User: The target is a bacterial transcriptional regulator of the ArsR family, and the binder is an antibody Fv.

Target sequence: MAKLNDQTLEHVAQRFKILGEPMRLRLLACLQQGERCVQDLVSETGAGQANVSKHLSLMISHGILGRRKEGLHVYYFIADDSVYDLCDLVCESIAEKAEGVQRLFSQAGG

Starting design: VH: EVTLKESGPALVKPTQTLTLTCTFSGFSLSTIGSLVGWIRQPPGKALEWLANIFSNDDKYYNPSLKNRLTISKDTSKNQVVLTMTNMDPVDTATYYCARGDSGIFIVWGQGTMVTVSS VL: DIQMTQSPSSLSASVGDRVTITCLASEDIYKNLAWYQQKPGKAPKLLIYAARRLQSGVPSRFSGSGSGTDYTLTISSLQPEDFATYYCQQNFRRQRTFGGGTKVEIK

Computed backbone of the complex, before any changes:
Amino acid sequence: MAKLNDQTLEHVAQRFKILGEPMRLRLLACLQQGERCVQDLVSETGAGQANVSKHLSLMISHGILGRRKEGLHVYYFIADDSVYDLCDLVCESIAEKAEGVQRLFSQAGG
Amino acid sequence: EVTLKESGPALVKPTQTLTLTCTFSGFSLSTIGSLVGWIRQPPGKALEWLANIFSNDDKYYNPSLKNRLTISKDTSKNQVVLTMTNMDPVDTATYYCARGDSGIFIVWGQGTMVTVSS
Amino acid sequence: DIQMTQSPSSLSASVGDRVTITCLASEDIYKNLAWYQQKPGKAPKLLIYAARRLQSGVPSRFSGSGSGTDYTLTISSLQPEDFATYYCQQNFRRQRTFGGGTKVEIK
Repeated sequence: MAKLNDQTLEHVAQRFKILGEPMRLRLLACLQQGERCVQDLVSETGAGQANVSKHLSLMISHGILGRRKEGLHVYYFIADDSVYDLCDLVCESIAEKAEGVQRLFSQAGG
Repeated sequence: EVTLKESGPALVKPTQTLTLTCTFSGFSLSTIGSLVGWIRQPPGKALEWLANIFSNDDKYYNPSLKNRLTISKDTSKNQVVLTMTNMDPVDTATYYCARGDSGIFIVWGQGTMVTVSS
Repeated sequence: DIQMTQSPSSLSASVGDRVTITCLASEDIYKNLAWYQQKPGKAPKLLIYAARRLQSGVPSRFSGSGSGTDYTLTISSLQPEDFATYYCQQNFRRQRTFGGGTKVEIK
């Protein structure tokens, strides 16, 4: 892990803030399959196009996503897949803690 | 359990149209991001992707074959149909359908051998 | 249209060997790469997706790595059941592309 210091604190905090939004996580899950256009992402998430576009733009500006144009269509893709490593780590941690809590209640009840 | 099974003719004459049906169970092609794809493999040769159809009815084709391929689905019957026109002996192959999830083919059918000859 | 070049086309190895197979994409695919195993007469089986993520049920001796255009499948200690043909596949573009395959044979 890179050293966390005064100069890097704001950058690291910003990355976690970007990932701390359910809609952005949903879009990242959709994009795990490869590039998708806005229409596909709207259809897959059930969200409004303006909302989807706003979240995509934010992730583009922070280098998480990339985009490319083909004819009249714009396709979005994962440019920095480290976001998935972070999500997996957090998901595993939450699952392990949930199992531990269940064991404690089972022991306490017993 | 997710299963897919290819059905269609084992023998096709040159210039005829091949119609293959993929019948599946254990998943819904109406779920967001789901897809079914067709892949073929000539005897002793590499896998070749043919077409994908997504739950939202988006369709994508191998560019070298796009003028010959049509893919469609019937979600009420859990079926995906591939049509390939103007068959030639070089199209002799095992044809697979497969469930795609997360952009990859996670469950494959057993395949069906299609021979194109006079 | 993305071309996938897989090497070697075949290799011979002994049980216990470390085996490395490479896959080269004609352009950056941002780790949108899968590896499949296929035994004779059988459908392919997914091993690895997203370049390095192991599919459920796949032994940990299989690993994937790489970024950009260069990707690698490694079998850390080859087992008898690993003699098969291996394919890479890019899922970055809507038009999927498979590599030419690598046949792993017993020495």

Where does the antibody sit?

Advisor: The heavy chain faces target Gln33, Arg36, Asp40 and Glu44. The light chain covers target Glu35, Tyr75 and Phe77, and sets basic side chains against an acidic helical stretch bearing Asp81, Asp85 and Asp88. Numbering runs sequentially along each chain. All structures and shifts in binding here are computed predictions, with no measurement to confirm them.

User: True or false: heavy-chain L35M strengthens binding to the target.

Advisor: False; predicted binding gets weaker. Leu35, in CDR-H1, has no stable contact with the target at this stage, and the methionine variant cannot be placed reliably, so the contacts offer no explanation. The starting design remains the current lead.

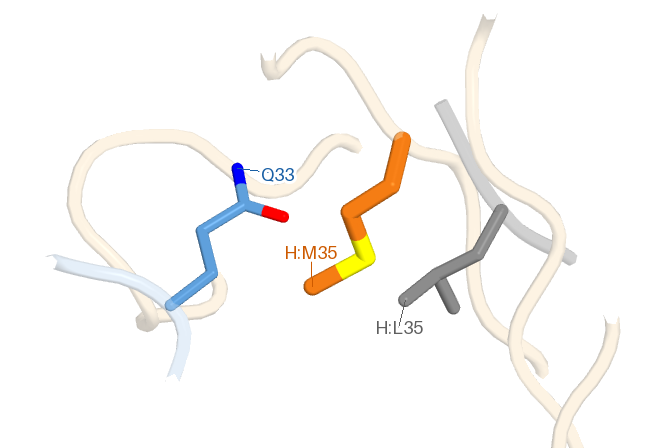
Heavy-chain L35M beside target Gln33, with the old side chain gray, the new one orange and the target blue. Throughout, dashed lines are the polar contacts of just the one model drawn; the text counts only contacts that most of the models share.

User: Heavy-chain G33A and D58A with light-chain F92L: good idea or bad idea?

Advisor: Good idea; modelled affinity rises, and this becomes the current lead. In CDR-H1, Ala33 keeps the backbone hydrogen bond to target Gln33 and adds packing against Cys30. In CDR-H2, Ala58 removes a negative charge near target Asp40. In CDR-L3, Leu92 does what phenylalanine did, resting on target Phe77 and pairing backbones with Glu35.

Elsewhere, heavy-chain Gly100 gains a backbone hydrogen bond to target Gln33, and light-chain Arg94 engages target Glu35 more closely. Extra packing and less repulsion may both help, but no single change can be credited.

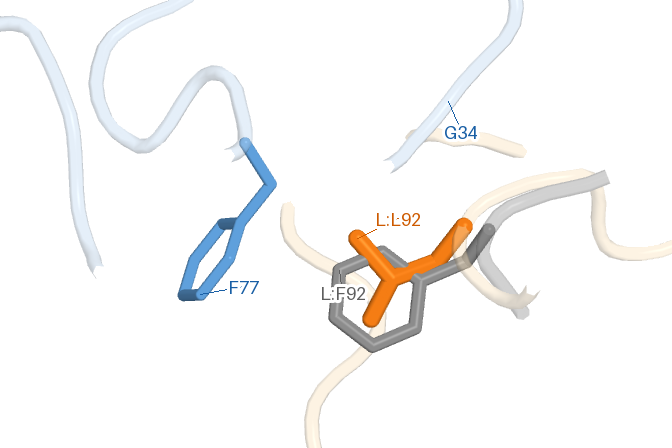
Light-chain F92L with target Gly34 and Phe77.

User: Does light-chain N32R raise, lower or preserve binding?

Advisor: It is predicted to preserve it. Asn32, in CDR-L1, only grazes target Ile78. Arginine lies against target Gln32 and hydrogen-bonds to its backbone and to Tyr84, but heavy-chain Gly100 loses its bond to target Gln33. Gains and loss may cancel, and the change is not kept.

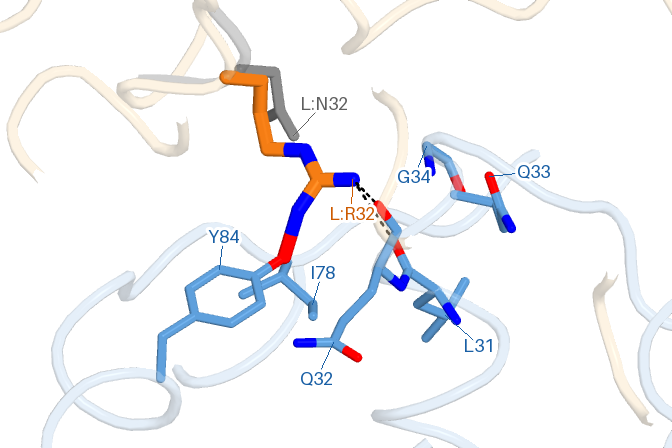
Light-chain N32R with target Gln32, Ile78 and Tyr84.

User: How does light-chain R94E fare against the current lead?

Advisor: It fares far worse in the predictions and is dropped. Arg94, in CDR-L3, forms salt bridges with target Glu35 and Glu70, and both packs against and hydrogen-bonds to Glu35 and Tyr75. The glutamate variant has no dependable pose. Reversing the charge probably turns those salt bridges into repulsion, outweighing any attraction to nearby target Arg68.

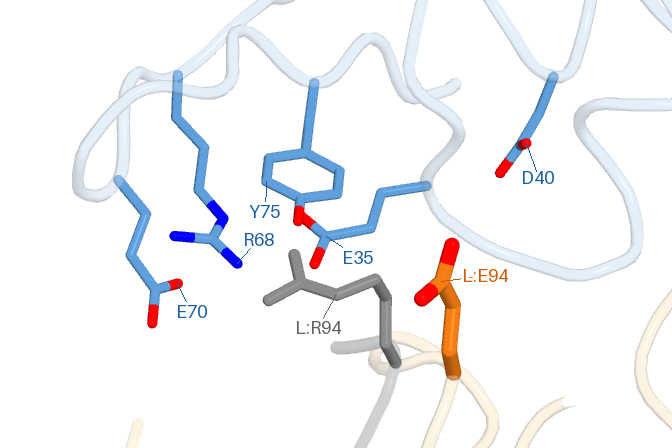
Light-chain R94E with target Glu35, Arg68, Glu70 and Tyr75.

User: How does heavy-chain G100P change affinity?

Advisor: It probably leaves it unchanged, by the computed result. Gly100, in CDR-H3, bonds to target Gln33 through its backbone. Proline packs against that residue instead, while heavy-chain Ala33 also loses its bond to it. Packing may compensate for the lost hydrogen bonding. Glycine stays.

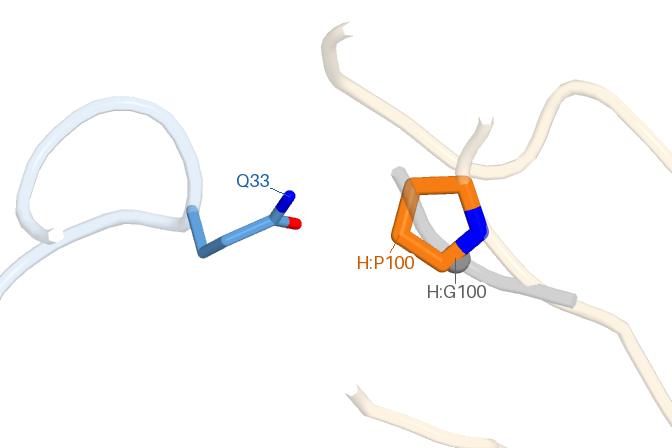
Heavy-chain G100P with target Gln33.

User: Is binding enhanced by heavy-chain A58H?

Advisor: No, predicted binding is diminished. Ala58 only brushes target Arg36 and Asp40, whereas histidine presses against Asp40 and hydrogen-bonds to it. These added contacts do not explain the decline. Alanine stays.

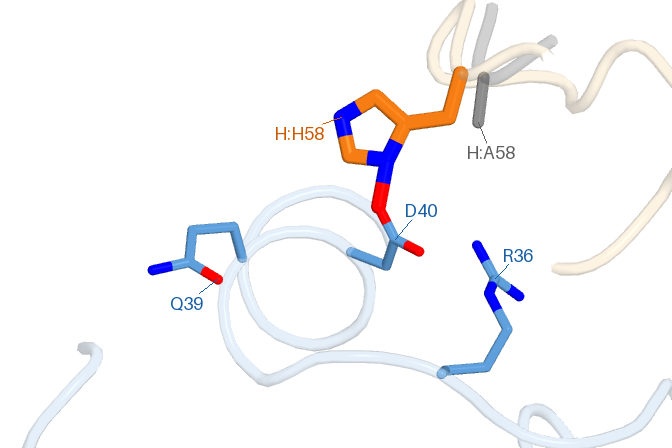
Heavy-chain A58H with target Arg36, Gln39 and Asp40.

User: True or false: heavy-chain L35N strengthens binding.

Advisor: False; binding is expected to weaken. In the current lead, Leu35 rests against target Gln33. Asparagine offers a hydrogen bond instead, but heavy-chain Gly100 loses its bond to that glutamine, and heavy-chain Ala33 comes off target Cys30. With methionine also faring worse, leucine's particular shape may support these loops. It is retained.

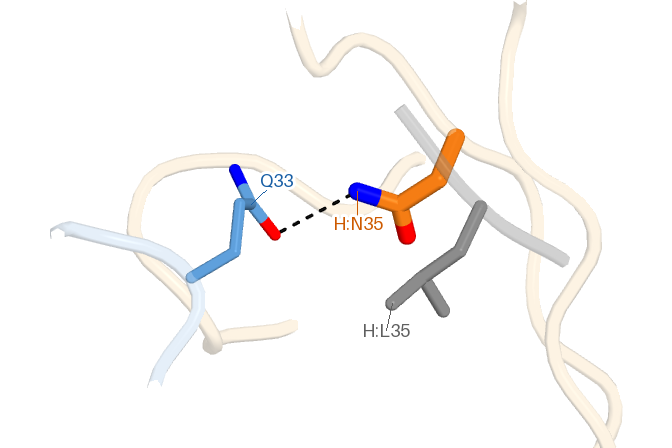
Heavy-chain L35N with target Gln33.

User: Heavy-chain I104A: good idea or bad idea?

Advisor: Good idea; predicted affinity rises sharply, making this the current lead. Ile104, in CDR-H3, scarcely reaches target Gln33, and alanine has no lasting target contact, so direct contacts do not account for the gain. One possibility is that removing bulk lets the loop settle: in the new lead, neighboring heavy-chain Gly103 makes backbone hydrogen bonds to target Gln32 and Gln33.

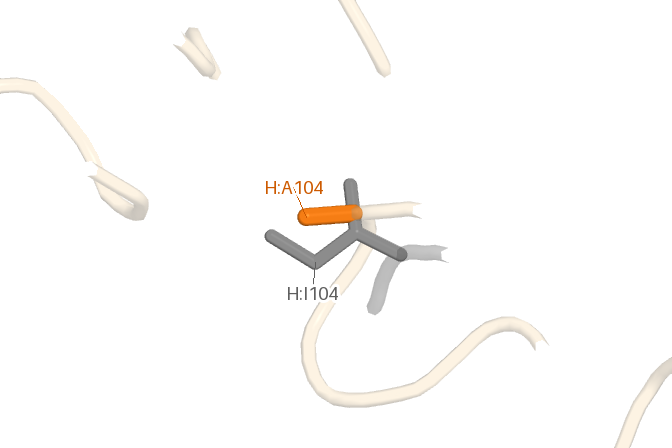
Heavy-chain I104A, with no target residue near enough to draw.

User: Does heavy-chain I106V raise, lower or preserve binding?

Advisor: It preserves modelled binding. Neither side chain at this CDR-H3 position holds a contact with the target. Heavy-chain Ser102 picks up packing against target Gln32 without evident benefit, so Ile106 stays.

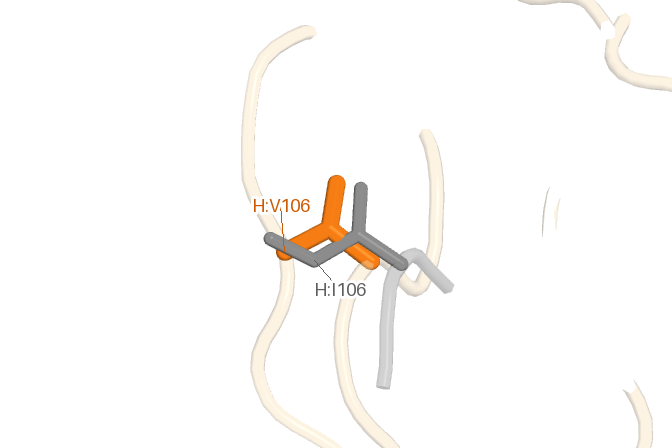
Heavy-chain I106V, with no target residue near enough to draw.

User: How does a step combining heavy-chain S34T and N56Q with light-chain R52L fare?

Advisor: It is predicted to fare worse, and none of it is kept. In CDR-H1, position 34 trades a faint contact with target Gln33 for one with Glu44. In CDR-H2, Gln56 extends the packing on target Glu44 to Ser43. In CDR-L2, Leu52 gives up arginine's salt bridges to target Asp81 and Asp85.

Light-chain Asn32 gains a hydrogen bond to target Tyr84, while heavy-chain Ala33 leaves target Cys30. The lost salt bridges are a plausible cause, though this step does not isolate them.

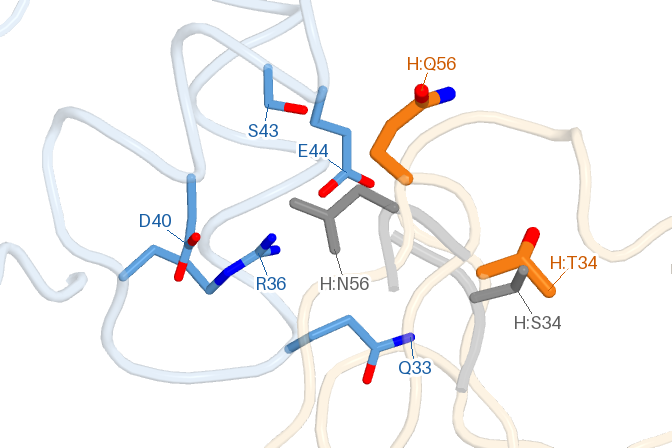
Heavy-chain N56Q and S34T with target Gln33, Ser43 and Glu44.

User: How does heavy-chain F54V change affinity?

Advisor: It probably lowers it, according to the prediction. Phe54, in CDR-H2, lies against target Gln33 and Arg36, while valine only skims Arg36 and Glu44. Backbone bonds from heavy-chain Ala33 to target Glu44 and from light-chain Arg94 to target Glu35 disappear, despite new heavy-chain contacts with target Thr45 and Ser43. Valine seems too short to replace the ring, which stays.

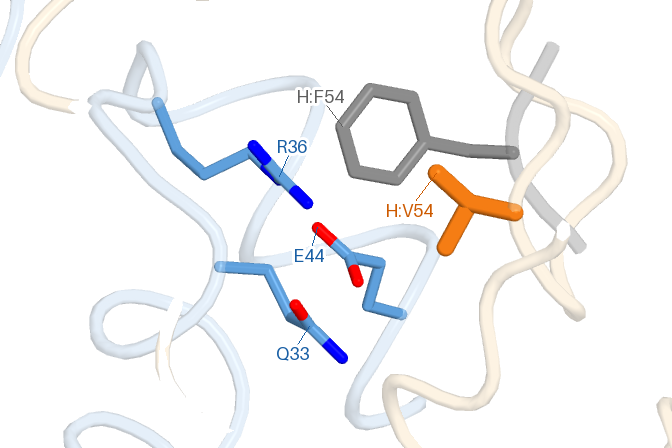
Heavy-chain F54V with target Gln33, Arg36 and Glu44.

User: Is binding enhanced by heavy-chain A33G, G103A and A104G together?

Advisor: No, computed binding is diminished, and the current lead stands. Gly33 keeps only glancing contacts where alanine packed against target Cys30 and bonded to Gln33 and Glu44. Ala103 loses glycine's backbone bonds to target Gln32 and Gln33, and Gly104 adds just a light touch on the latter. Both loops appear to lose anchoring, but each change's share is unknown.

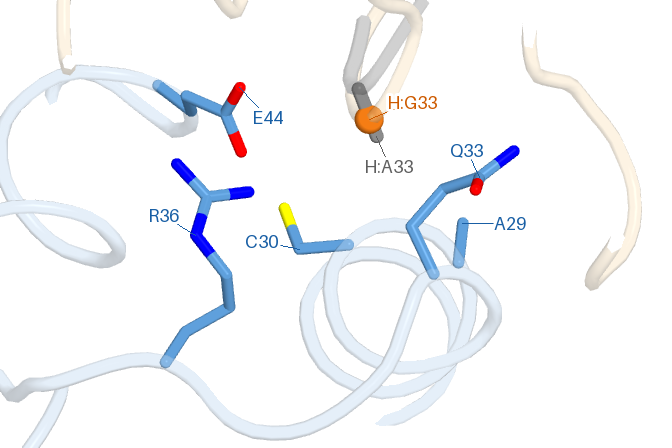
Heavy-chain A33G with target Cys30, Gln33 and Glu44.

User: True or false: heavy-chain A33G and A104I with light-chain R96K strengthen binding.

Advisor: False; predicted binding gets far weaker, so all are discarded. Gly33 retains only the backbone bond to target Glu44. Ile104 now packs against target Gln33, and Lys96, in CDR-L3, keeps arginine's hydrogen bond to that residue's backbone. New light-chain contacts with target Gln32, Glu35 and Ile78 do not rescue the design. Restoring isoleucine likely contributes, since replacing it alone helped so much.

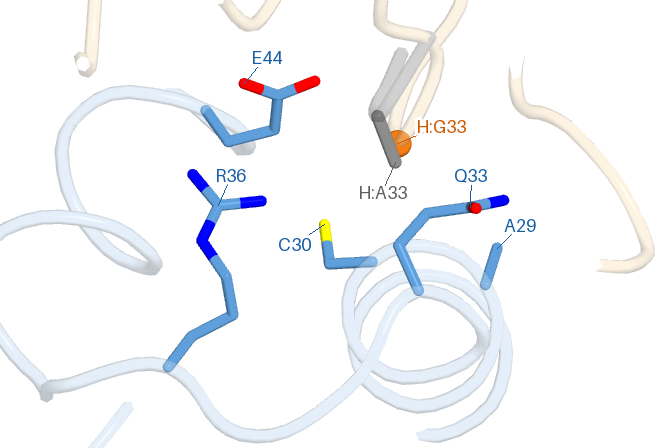
Heavy-chain A33G with target Ala29, Cys30, Gln33 and Glu44.

User: Heavy-chain F54Q: good idea or bad idea?

Advisor: Bad idea; modelled binding drops. Glutamine hydrogen-bonds to target Arg36 but lacks the ring's packing against Gln33 and Arg36, and heavy-chain Ala33 loses contact with target Cys30. Together with valine, this suggests that a broad, flat side chain suits the spot. Phe54 stays.

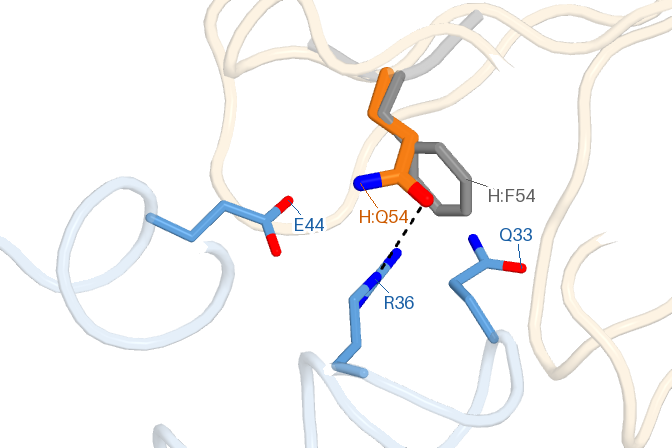
Heavy-chain F54Q with target Gln33, Arg36 and Glu44.

User: Does heavy-chain A33G with light-chain R94Q and R96K raise, lower or preserve binding?

Advisor: It lowers predicted binding and is not adopted. Gly33 again holds only target Glu44, and Lys96 keeps the bond to target Gln33. Gln94 bonds to the backbone of target Gln33 and Glu35, but forfeits the salt bridges to Glu35 and Glu70 and the packing on Glu35 and Tyr75.

Backbone bonds to target Gln33 shift from heavy-chain Gly100 and Gly103 to Asp101 and Ala104, and light-chain Asn32 gains a bond to target Ile78. The result fits a need for positive charge at light-chain position 94, without isolating it.

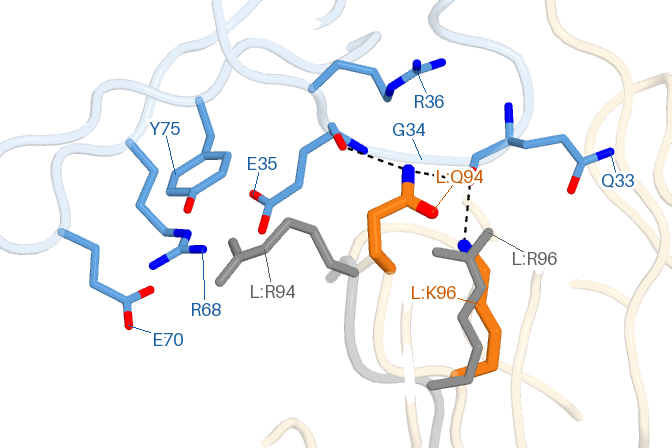
Light-chain R94Q and R96K with target Gln33, Glu35, Glu70 and Tyr75.

User: Which design is best overall?

Advisor: The one carrying heavy-chain G33A, D58A and I104A with light-chain F92L. It is predicted to bind far better than the start, with moderate confidence in the modelled interface.

Final design: VH: EVTLKESGPALVKPTQTLTLTCTFSGFSLSTIASLVGWIRQPPGKALEWLANIFSNDAKYYNPSLKNRLTISKDTSKNQVVLTMTNMDPVDTATYYCARGDSGAFIVWGQGTMVTVSS VL: DIQMTQSPSSLSASVGDRVTITCLASEDIYKNLAWYQQKPGKAPKLLIYAARRLQSGVPSRFSGSGSGTDYTLTISSLQPEDFATYYCQQNLRRQRTFGGGTKVEIK

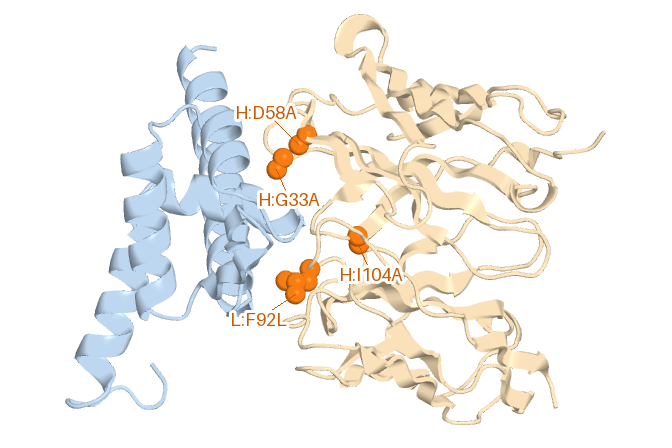
The whole final complex, with the target pale blue, the binder pale orange and side chains that differ from the start as orange spheres.

User: What does this target want from a binder?

Advisor: The predictions favor surrounding target Gln33 with packing from heavy-chain Leu35 and aromatic Phe54, and with backbone hydrogen bonds from heavy-chain Ala33, Gly100 and Gly103. They prefer alanine to isoleucine at heavy-chain position 104, and to histidine at 58.

On the light chain, they favor positive charge, most clearly Arg94 against target Glu35 and Glu70. Light-chain Lys31, Arg52 and Arg53 meet the acidic helix, while light-chain Tyr30 and Leu92 cover target Phe77, though none of these is tested alone.

The predictions argue against an acidic residue at light-chain position 94, bulk at heavy-chain position 104, and trading the packing at heavy-chain positions 35 and 54 for side-chain hydrogen bonds.